The target was a putative SPP1-family phage head-tail adaptor from Bacillaceae.

Target sequence: MKRRIQKPLHEVFNDGFLNYGKLTTQRNQARKRIGEVFAAEGKLAFKLMNAREEDYQMAGSMNASLDMKVKTPFPPGFQNVKKSSLKCKVNSILYDVITVDWDSSKRYLYFFLQEVGDLNE

Starting minibinder: PSEEAKEVIREGRNILIERGDRDGAYLALARYAEYIYDLYEEGSPDKEILTALYLEIEKALNNGASLEEIYQIIQDYLNQ

Modelled complex:
Amino acid sequence: MKRRIQKPLHEVFNDGFLNYGKLTTQRNQARKRIGEVFAAEGKLAFKLMNAREEDYQMAGSMNASLDMKVKTPFPPGFQNVKKSSLKCKVNSILYDVITVDWDSSKRYLYFFLQEVGDLNE
Amino acid sequence: PSEEAKEVIREGRNILIERGDRDGAYLALARYAEYIYDLYEEGSPDKEILTALYLEIEKALNNGASLEEIYQIIQDYLNQ
């Protein structure tokens, strides 16, 4: 059987928490659109990552500006989360998710984020 | 759960106690996710138990569960 891997707990994901989810349309009693509200689908502890040159190039090829790269645990069932139109909220700041990446051998998620109101508008 | 799985479950409980807030539950979930994926083969009874615990805590948190409710979920798994 495989040997357990021992890691220092406090050093892995201690840079903060993100909420991922979608924007939903908010309407008044007359069914008039009055705005959008972030509807959280999950929350993850994260580790802040230094972006690499390839990360900026990937974001640019998608007409996006890479503002933040974070690493999180892989929650069971995350492969079933619809990634199109995904948003993240970190410290009350809303981000578009440019992409989420993972390697089946690595067991982590990598979120590539652009702050809402950055160049993609 | 095996004694090995109970030790992992206790690690998450200790994180809750040390943090003393709901954010500690998400750190416990991070620890459980690492053990689920790195330590257990697909189909292992311990992986199934720890995965079920993860999903139950996550669902409770998403539904606004208190820290005490999360603690009780963990305790229920330890007592089985």

All structures and outcomes here were computed, and none was confirmed by experiment.

The first candidate changed glutamate 34 to glutamine, glutamate 56 to lysine and asparagine 62 to methionine, and was predicted to be a superior binder. Glu34 had hydrogen-bonded to the target's Tyr108, whereas Gln34 lay against its Glu11 and bonded to that residue's backbone, a spot that may suit a neutral amide better than an acid. Met62 rested on the target's Glu41, which asparagine had only grazed, and Lys56 made no lasting contact. No mutation could be credited alone, and all three entered the working design.

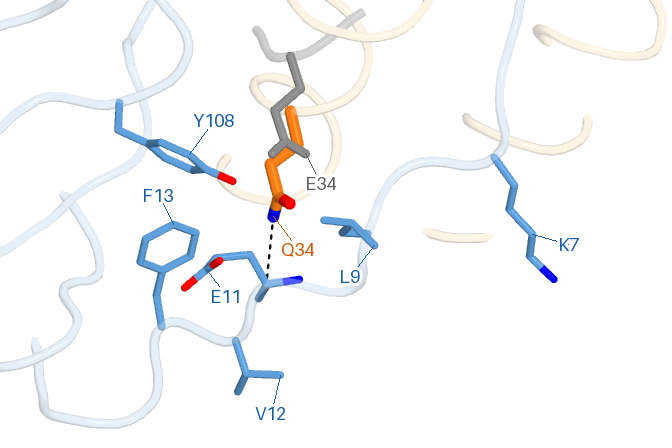
Glutamate 34 to glutamine, with the old side chain gray, the new one orange and target residues, including Glu11 and Tyr108, blue. Each close-up shows one of several predicted models, with close polar atoms joined by dashes; the description keeps to bonds found in a majority of the models.

After glutamate 4 to alanine, aspartate 23 to serine and arginine 31 to tyrosine, predicted affinity stood below the working design's. Ser23 still met the target's Phe17 but could not replace aspartate's salt bridge to Lys43. That loss may have outweighed new packing of Tyr31 and Gln34 on the target's His10 and Tyr108, respectively.

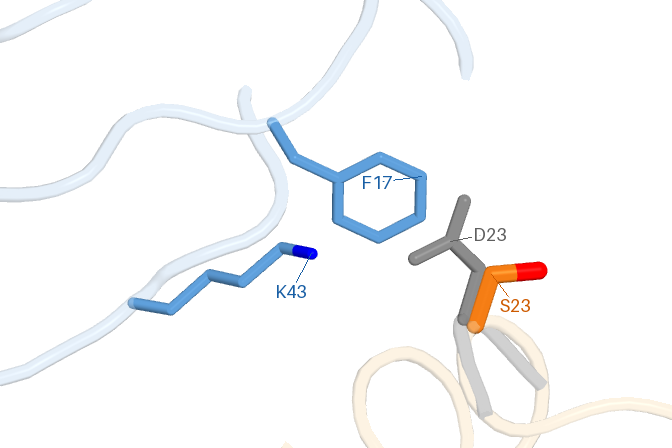
Aspartate 23 to serine, beside the target's Phe17 and Lys43.

Tyrosine 54 to serine with methionine 62 to isoleucine made modelled binding far weaker. Tyr54 had covered the target's Pro75 and Pro76, and aromatic faces pair well with proline rings. Little Ser54 lost both contacts, the binder's Thr51 also left Pro76, and Ile62 lost the target's Glu41.

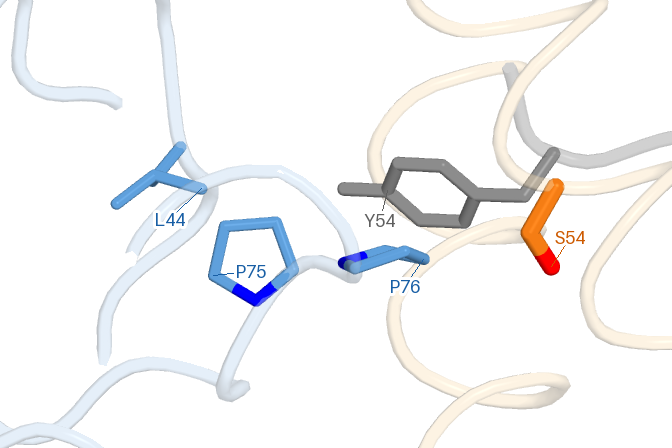
Tyrosine 54 to serine, by the target's Pro75 and Pro76.

With aspartate 23 to valine and leucine 27 to alanine installed, the binder was predicted to be greatly inferior. Val23 stayed on the target's Phe17 without the Lys43 salt bridge, while Ala27 was too short to keep leucine's hold on Phe17. The binder's Gln34 also stopped packing against the target's Glu11.

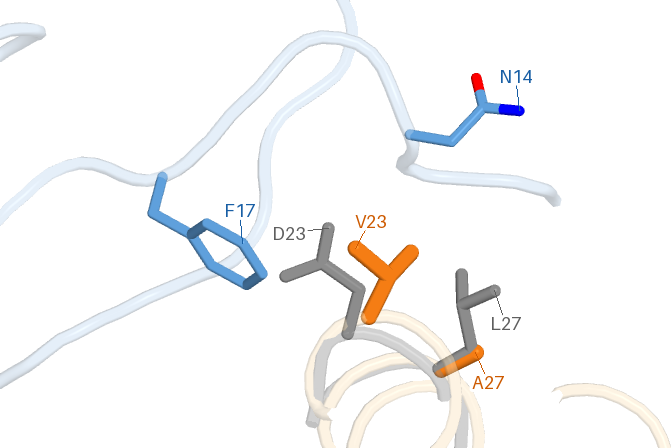
Aspartate 23 to valine and leucine 27 to alanine near the target's Asn14 and Phe17, with the old binder laid onto the new pose.

Following aspartate 23 to proline and tyrosine 54 to phenylalanine, computed affinity fell far below the working design's. Phe54 preserved the packing on the target's Pro75 and Pro76, but Pro23 gave up the salt bridge and the binder shifted. Position 23 was the likelier cause, though a role for the missing tyrosine hydroxyl could not be excluded.

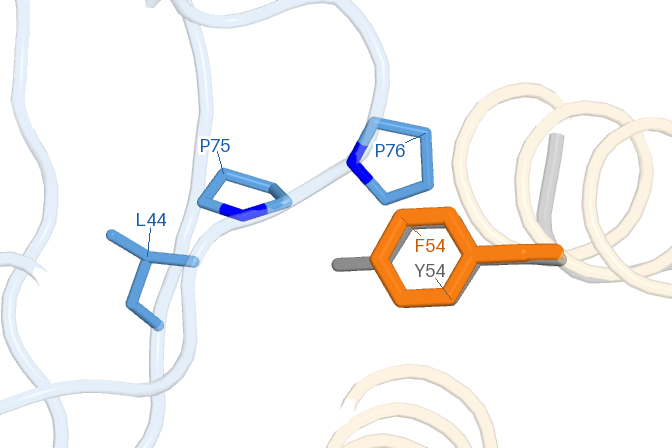
Tyrosine 54 to phenylalanine, with the target's Leu44, Pro75 and Pro76.

Glutamate 4 to asparagine, glutamate 41 to leucine and tyrosine 54 to lysine together weakened predicted binding sharply. The binder could not be placed reliably, so its new contacts were unknown. Neither glutamate had steadily engaged the target, which pointed to the loss of Tyr54's ring from the target's proline pair.

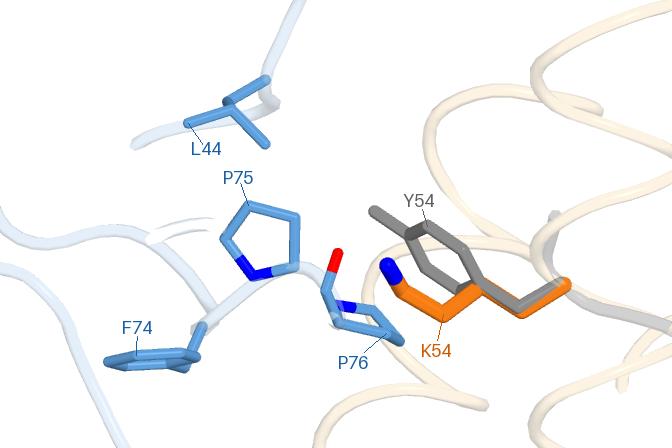
Tyrosine 54 to lysine near the target's Pro75 and Pro76, with the variant laid onto the earlier design's pose.

Carrying tyrosine 37 to phenylalanine and leucine 55 to phenylalanine, the next candidate was modelled as an inferior binder. Tyr37 had lain against the target's Phe74, Lys106 and Arg107; Phe37 exchanged Arg107 for Pro76. Phe55 also pressed on Pro76, and the binder's Thr51 lost it. Crowding there, or removal of a polar group beside the basic loop, might have been responsible.

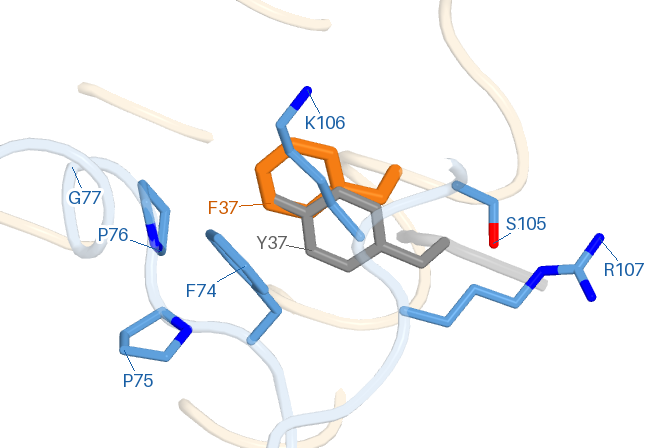
Tyrosine 37 to phenylalanine, among the target's Phe74, Pro76, Lys106 and Arg107.

Expected affinity after glutamate 4 to leucine, tyrosine 37 to glutamate and leucine 39 to glycine stood far below the working design's. Glu37 only brushed the target's Phe74, Ser105 and Lys106, and the binder moved. An acid near basic residues seemed no substitute for ring packing, although Gly39, which made no steady contact, could also have loosened its helix.

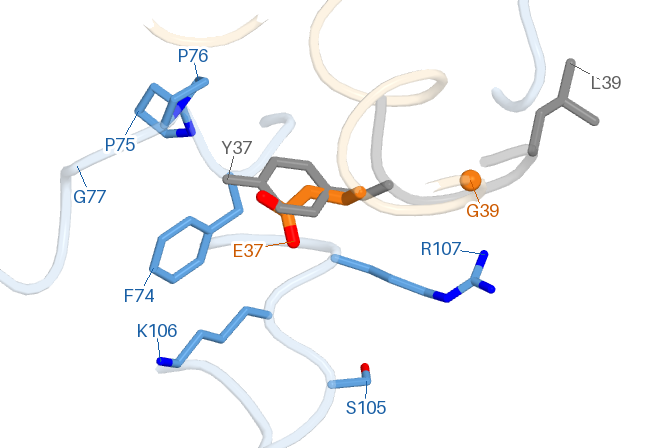
Tyrosine 37 to glutamate and leucine 39 to glycine, with the target's Phe74, Ser105 and Lys106.

Leucine 27 to isoleucine plus methionine 62 to isoleucine made predicted binding weaker. Ile27 retained the target's Phe17, but Ile62 again failed to hold its Glu41. Methionine's longer, flexible chain probably suited that distance better.

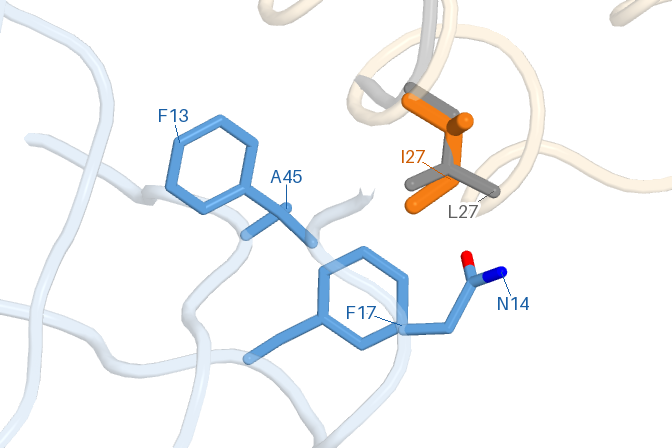
Leucine 27 to isoleucine, near the target's Phe13, Phe17 and Ala45.

With aspartate 23 to leucine and leucine 27 to isoleucine, the binder was computed to be much inferior. No trustworthy arrangement of the complex emerged. Since Ile27 had been accommodated in the preceding candidate, suspicion fell on Leu23, which offered no charge to the target's Lys43.

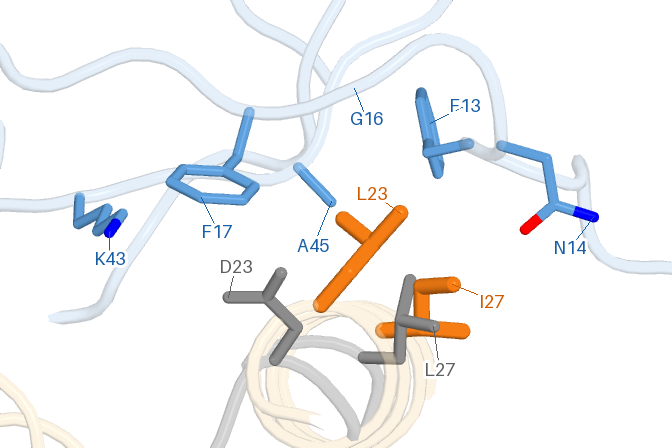
Leucine 27 to isoleucine and aspartate 23 to leucine, around the target's Phe17 and Lys43.

After aspartate 23 to valine, alanine 30 to isoleucine and leucine 39 to phenylalanine, predicted affinity lay far beneath the working design's. The binder's placement was uncertain. Besides removing the salt bridge, this candidate added bulk where Ala30 had lightly met the target's Phe13 and Pro73, possibly holding the helix away. Phe39's part was unclear.

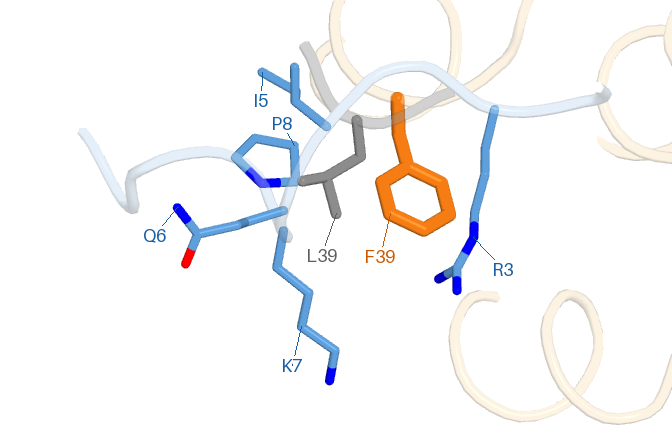
Leucine 39 to phenylalanine, by the target's Ile5, Lys7 and Pro8.

Isoleucine 36 to valine and tyrosine 54 to valine made computed binding much weaker. The model found no dependable fit. Both mutations shortened side chains facing the target's Pro76, though Ile36 had only skimmed it, so losing the broad Tyr54 ring probably mattered more.

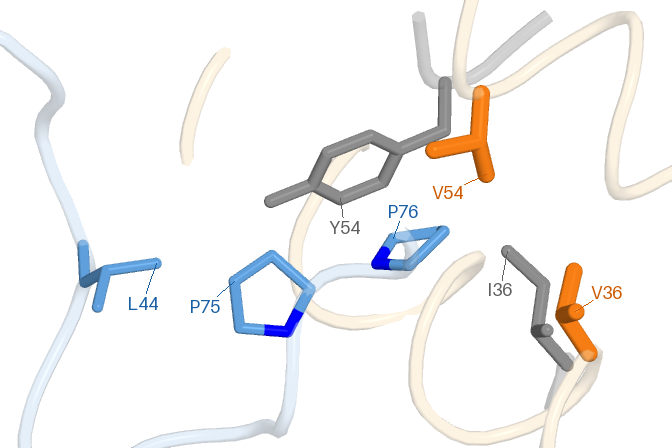
Tyrosine 54 to valine and isoleucine 36 to valine, opposite the target's Pro75 and Pro76.

With alanine 30 to tyrosine, tyrosine 35 to glutamine and threonine 51 to isoleucine in place, a far inferior binder was predicted. Its orientation remained unresolved. Tyr30 may have been too large for the space beside the target's Phe13 and Pro73, but the candidate also replaced Thr51, which had rested on the target's Pro76.

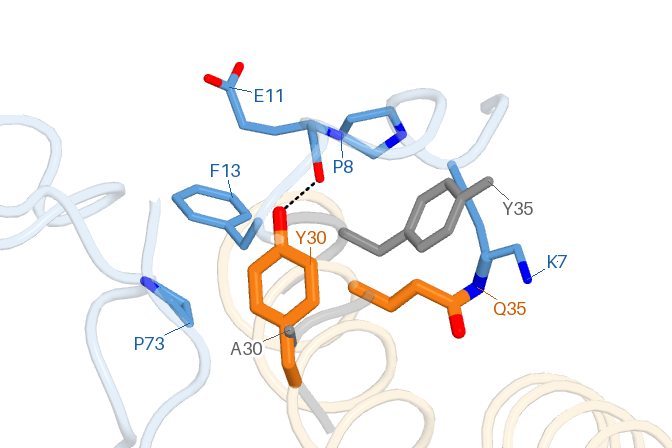
Alanine 30 to tyrosine and tyrosine 35 to glutamine, with the target's Pro8, Phe13 and Pro73.

Modelled affinity after tyrosine 37 to histidine and glutamate 41 to aspartate stood about level with the working design's. His37 kept tyrosine's packing on the target's Phe74, Lys106 and Arg107 and hydrogen-bonded to the backbone of the first two, suggesting that another polar ring could serve. Asp41 stayed clear of the target. Neither mutation was carried forward.

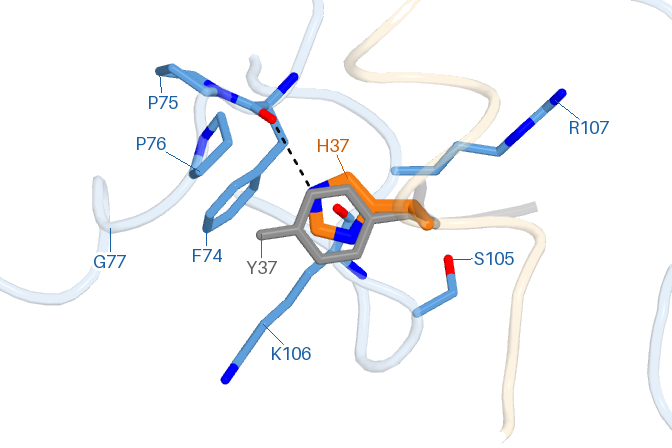
Tyrosine 37 to histidine, amid the target's Phe74, Lys106 and Arg107.

Leucine 27 to serine, arginine 31 to lysine and tyrosine 35 to histidine lowered predicted binding strength. Lys31 gained a hydrogen bond to the target's His10, and His35 leaned on the same residue. These gains apparently did not repay Ser27's faint contact with the target's Phe17 and Gln34's lost packing on its Glu11.

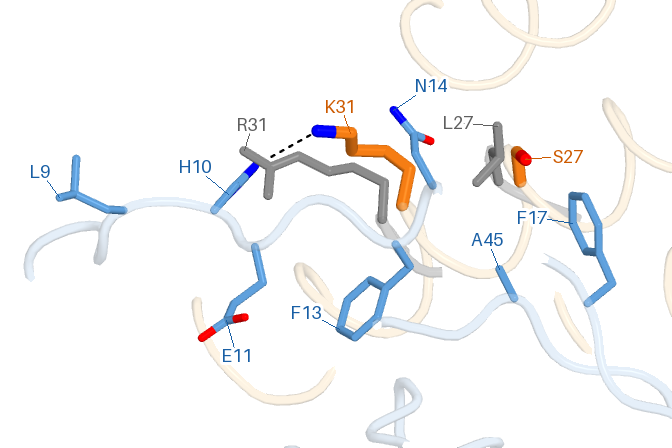
Leucine 27 to serine and arginine 31 to lysine, with the target's His10 and Phe17.

Bearing aspartate 23 to valine, tyrosine 35 to glutamine and glutamate 41 to tryptophan, the binder was expected to be far inferior. It shifted, bringing Gln35, Tyr40 and Trp41 up to the target's Arg3 and Arg4. Two salt bridges disappeared, from the binder's Asp23 and Asp38 to the target's Lys43 and Arg107, respectively, and the mostly glancing new contacts seemed poor compensation.

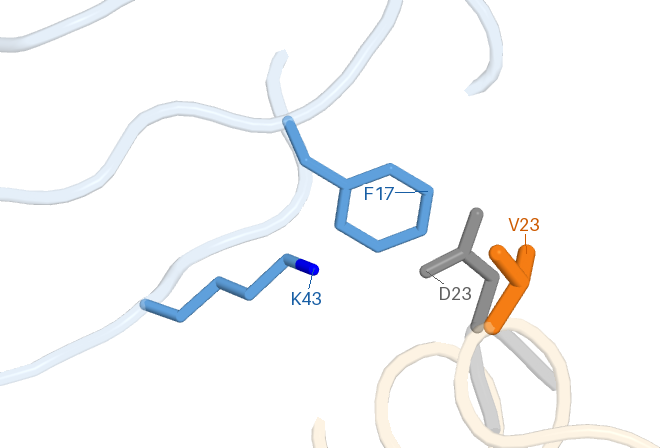
Aspartate 23 to valine, next to the target's Phe17 and Lys43.

Following glutamate 4 to leucine and alanine 33 to leucine, predicted affinity dropped far below the working design's. Leu4 reached the target's Ile5, and Leu33 packed on its Pro73 and Pro76, where alanine had just skirted Pro73 and Phe74. These added contacts did not explain the decline, though leucine may have been too bulky at position 33.

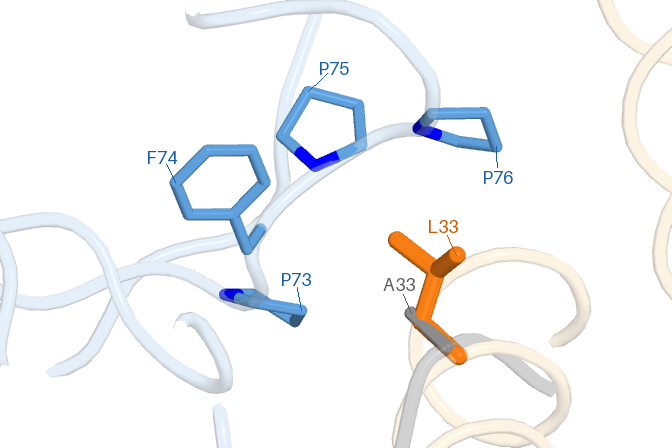
Alanine 33 to leucine, along the target's Pro73 to Pro76 stretch.

Tyrosine 26 to arginine, tyrosine 35 to histidine and tyrosine 37 to leucine left modelled binding far weaker. No reliable complex was obtained. Two interface rings had gone: Tyr26 from the target's Phe17 and Lys43, and Tyr37 from its Phe74, Lys106 and Arg107. Arg26 might also have repelled Lys43.

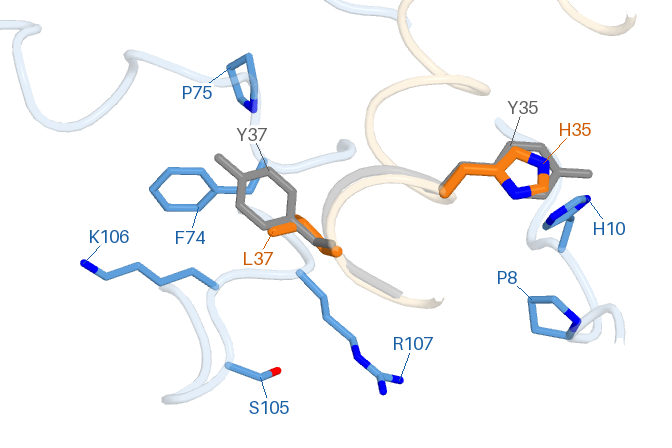
Tyrosine 37 to leucine and tyrosine 35 to histidine, with the target's His10, Phe74 and Arg107.

With leucine 27 to tyrosine and alanine 33 to threonine installed, the binder was predicted to be superior. The larger Tyr27 kept the target's Phe17 and extended to Ala45, while Thr33 settled on its Pro73. The binder's Ala30 now packed on the target's Phe13, and Arg31 hydrogen-bonded to the backbone of the target's Pro8 and Leu9, although Gln34 lost its packing on Glu11. The pair plausibly seated the second helix more snugly, and both joined the working design.

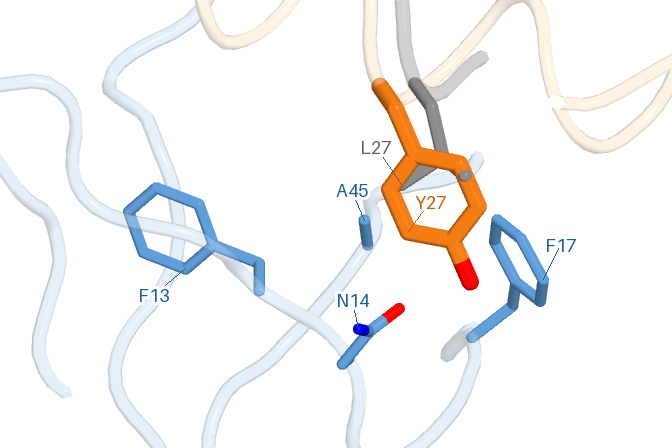
Leucine 27 to tyrosine, beside the target's Phe17 and Ala45.

That candidate was the best overall, with a confidently modelled interface and stronger predicted binding than the start. It carried Tyr27, Thr33, Gln34, Lys56 and Met62.

Final sequence: PSEEAKEVIREGRNILIERGDRDGAYYALARYTQYIYDLYEEGSPDKEILTALYLKIEKALMNGASLEEIYQIIQDYLNQ

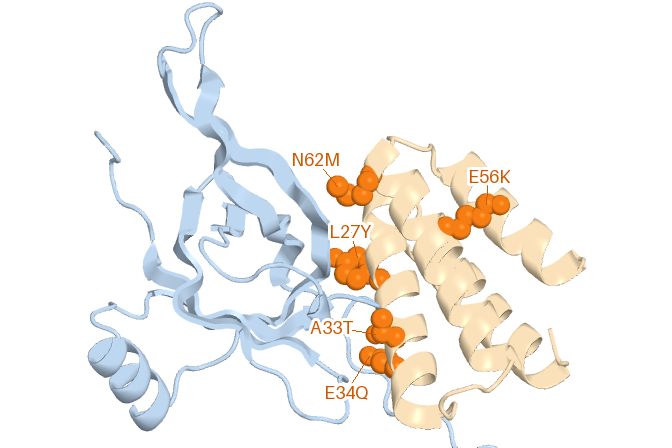
The final complex, with the target pale blue, the binder pale orange and side chains differing from the start as orange spheres.

Because mutations always came in groups, each positional preference remained an inference. The predictions favored a binder whose second helix carried most of the interface. Around the target's Phe17, Lys43 and Ala45, they favored an acid at binder position 23 and large hydrophobic side chains, best tyrosines, at 26 and 27. Facing the target's Phe13 and Pro73, they preferred compact residues, Ala30 and Thr33. The binder's Arg31 and Gln34 supplied hydrogen bonds to the target's backbone between Pro8 and Glu11. A polar ring, tyrosine or histidine, suited position 37 against the target's Phe74, Lys106 and Arg107, with the binder's Asp38 pairing with Arg107.

On the third helix, the predictions favored Tyr54 over the target's Pro75 and Pro76, supported by Thr51, and a long, flexible Met62 reaching toward the target's Glu41 and Gly42. They argued against removing the charge at binder position 23, shrinking 27, putting bulky residues at 30 or 33, and giving up the rings at 26, 37 or 54.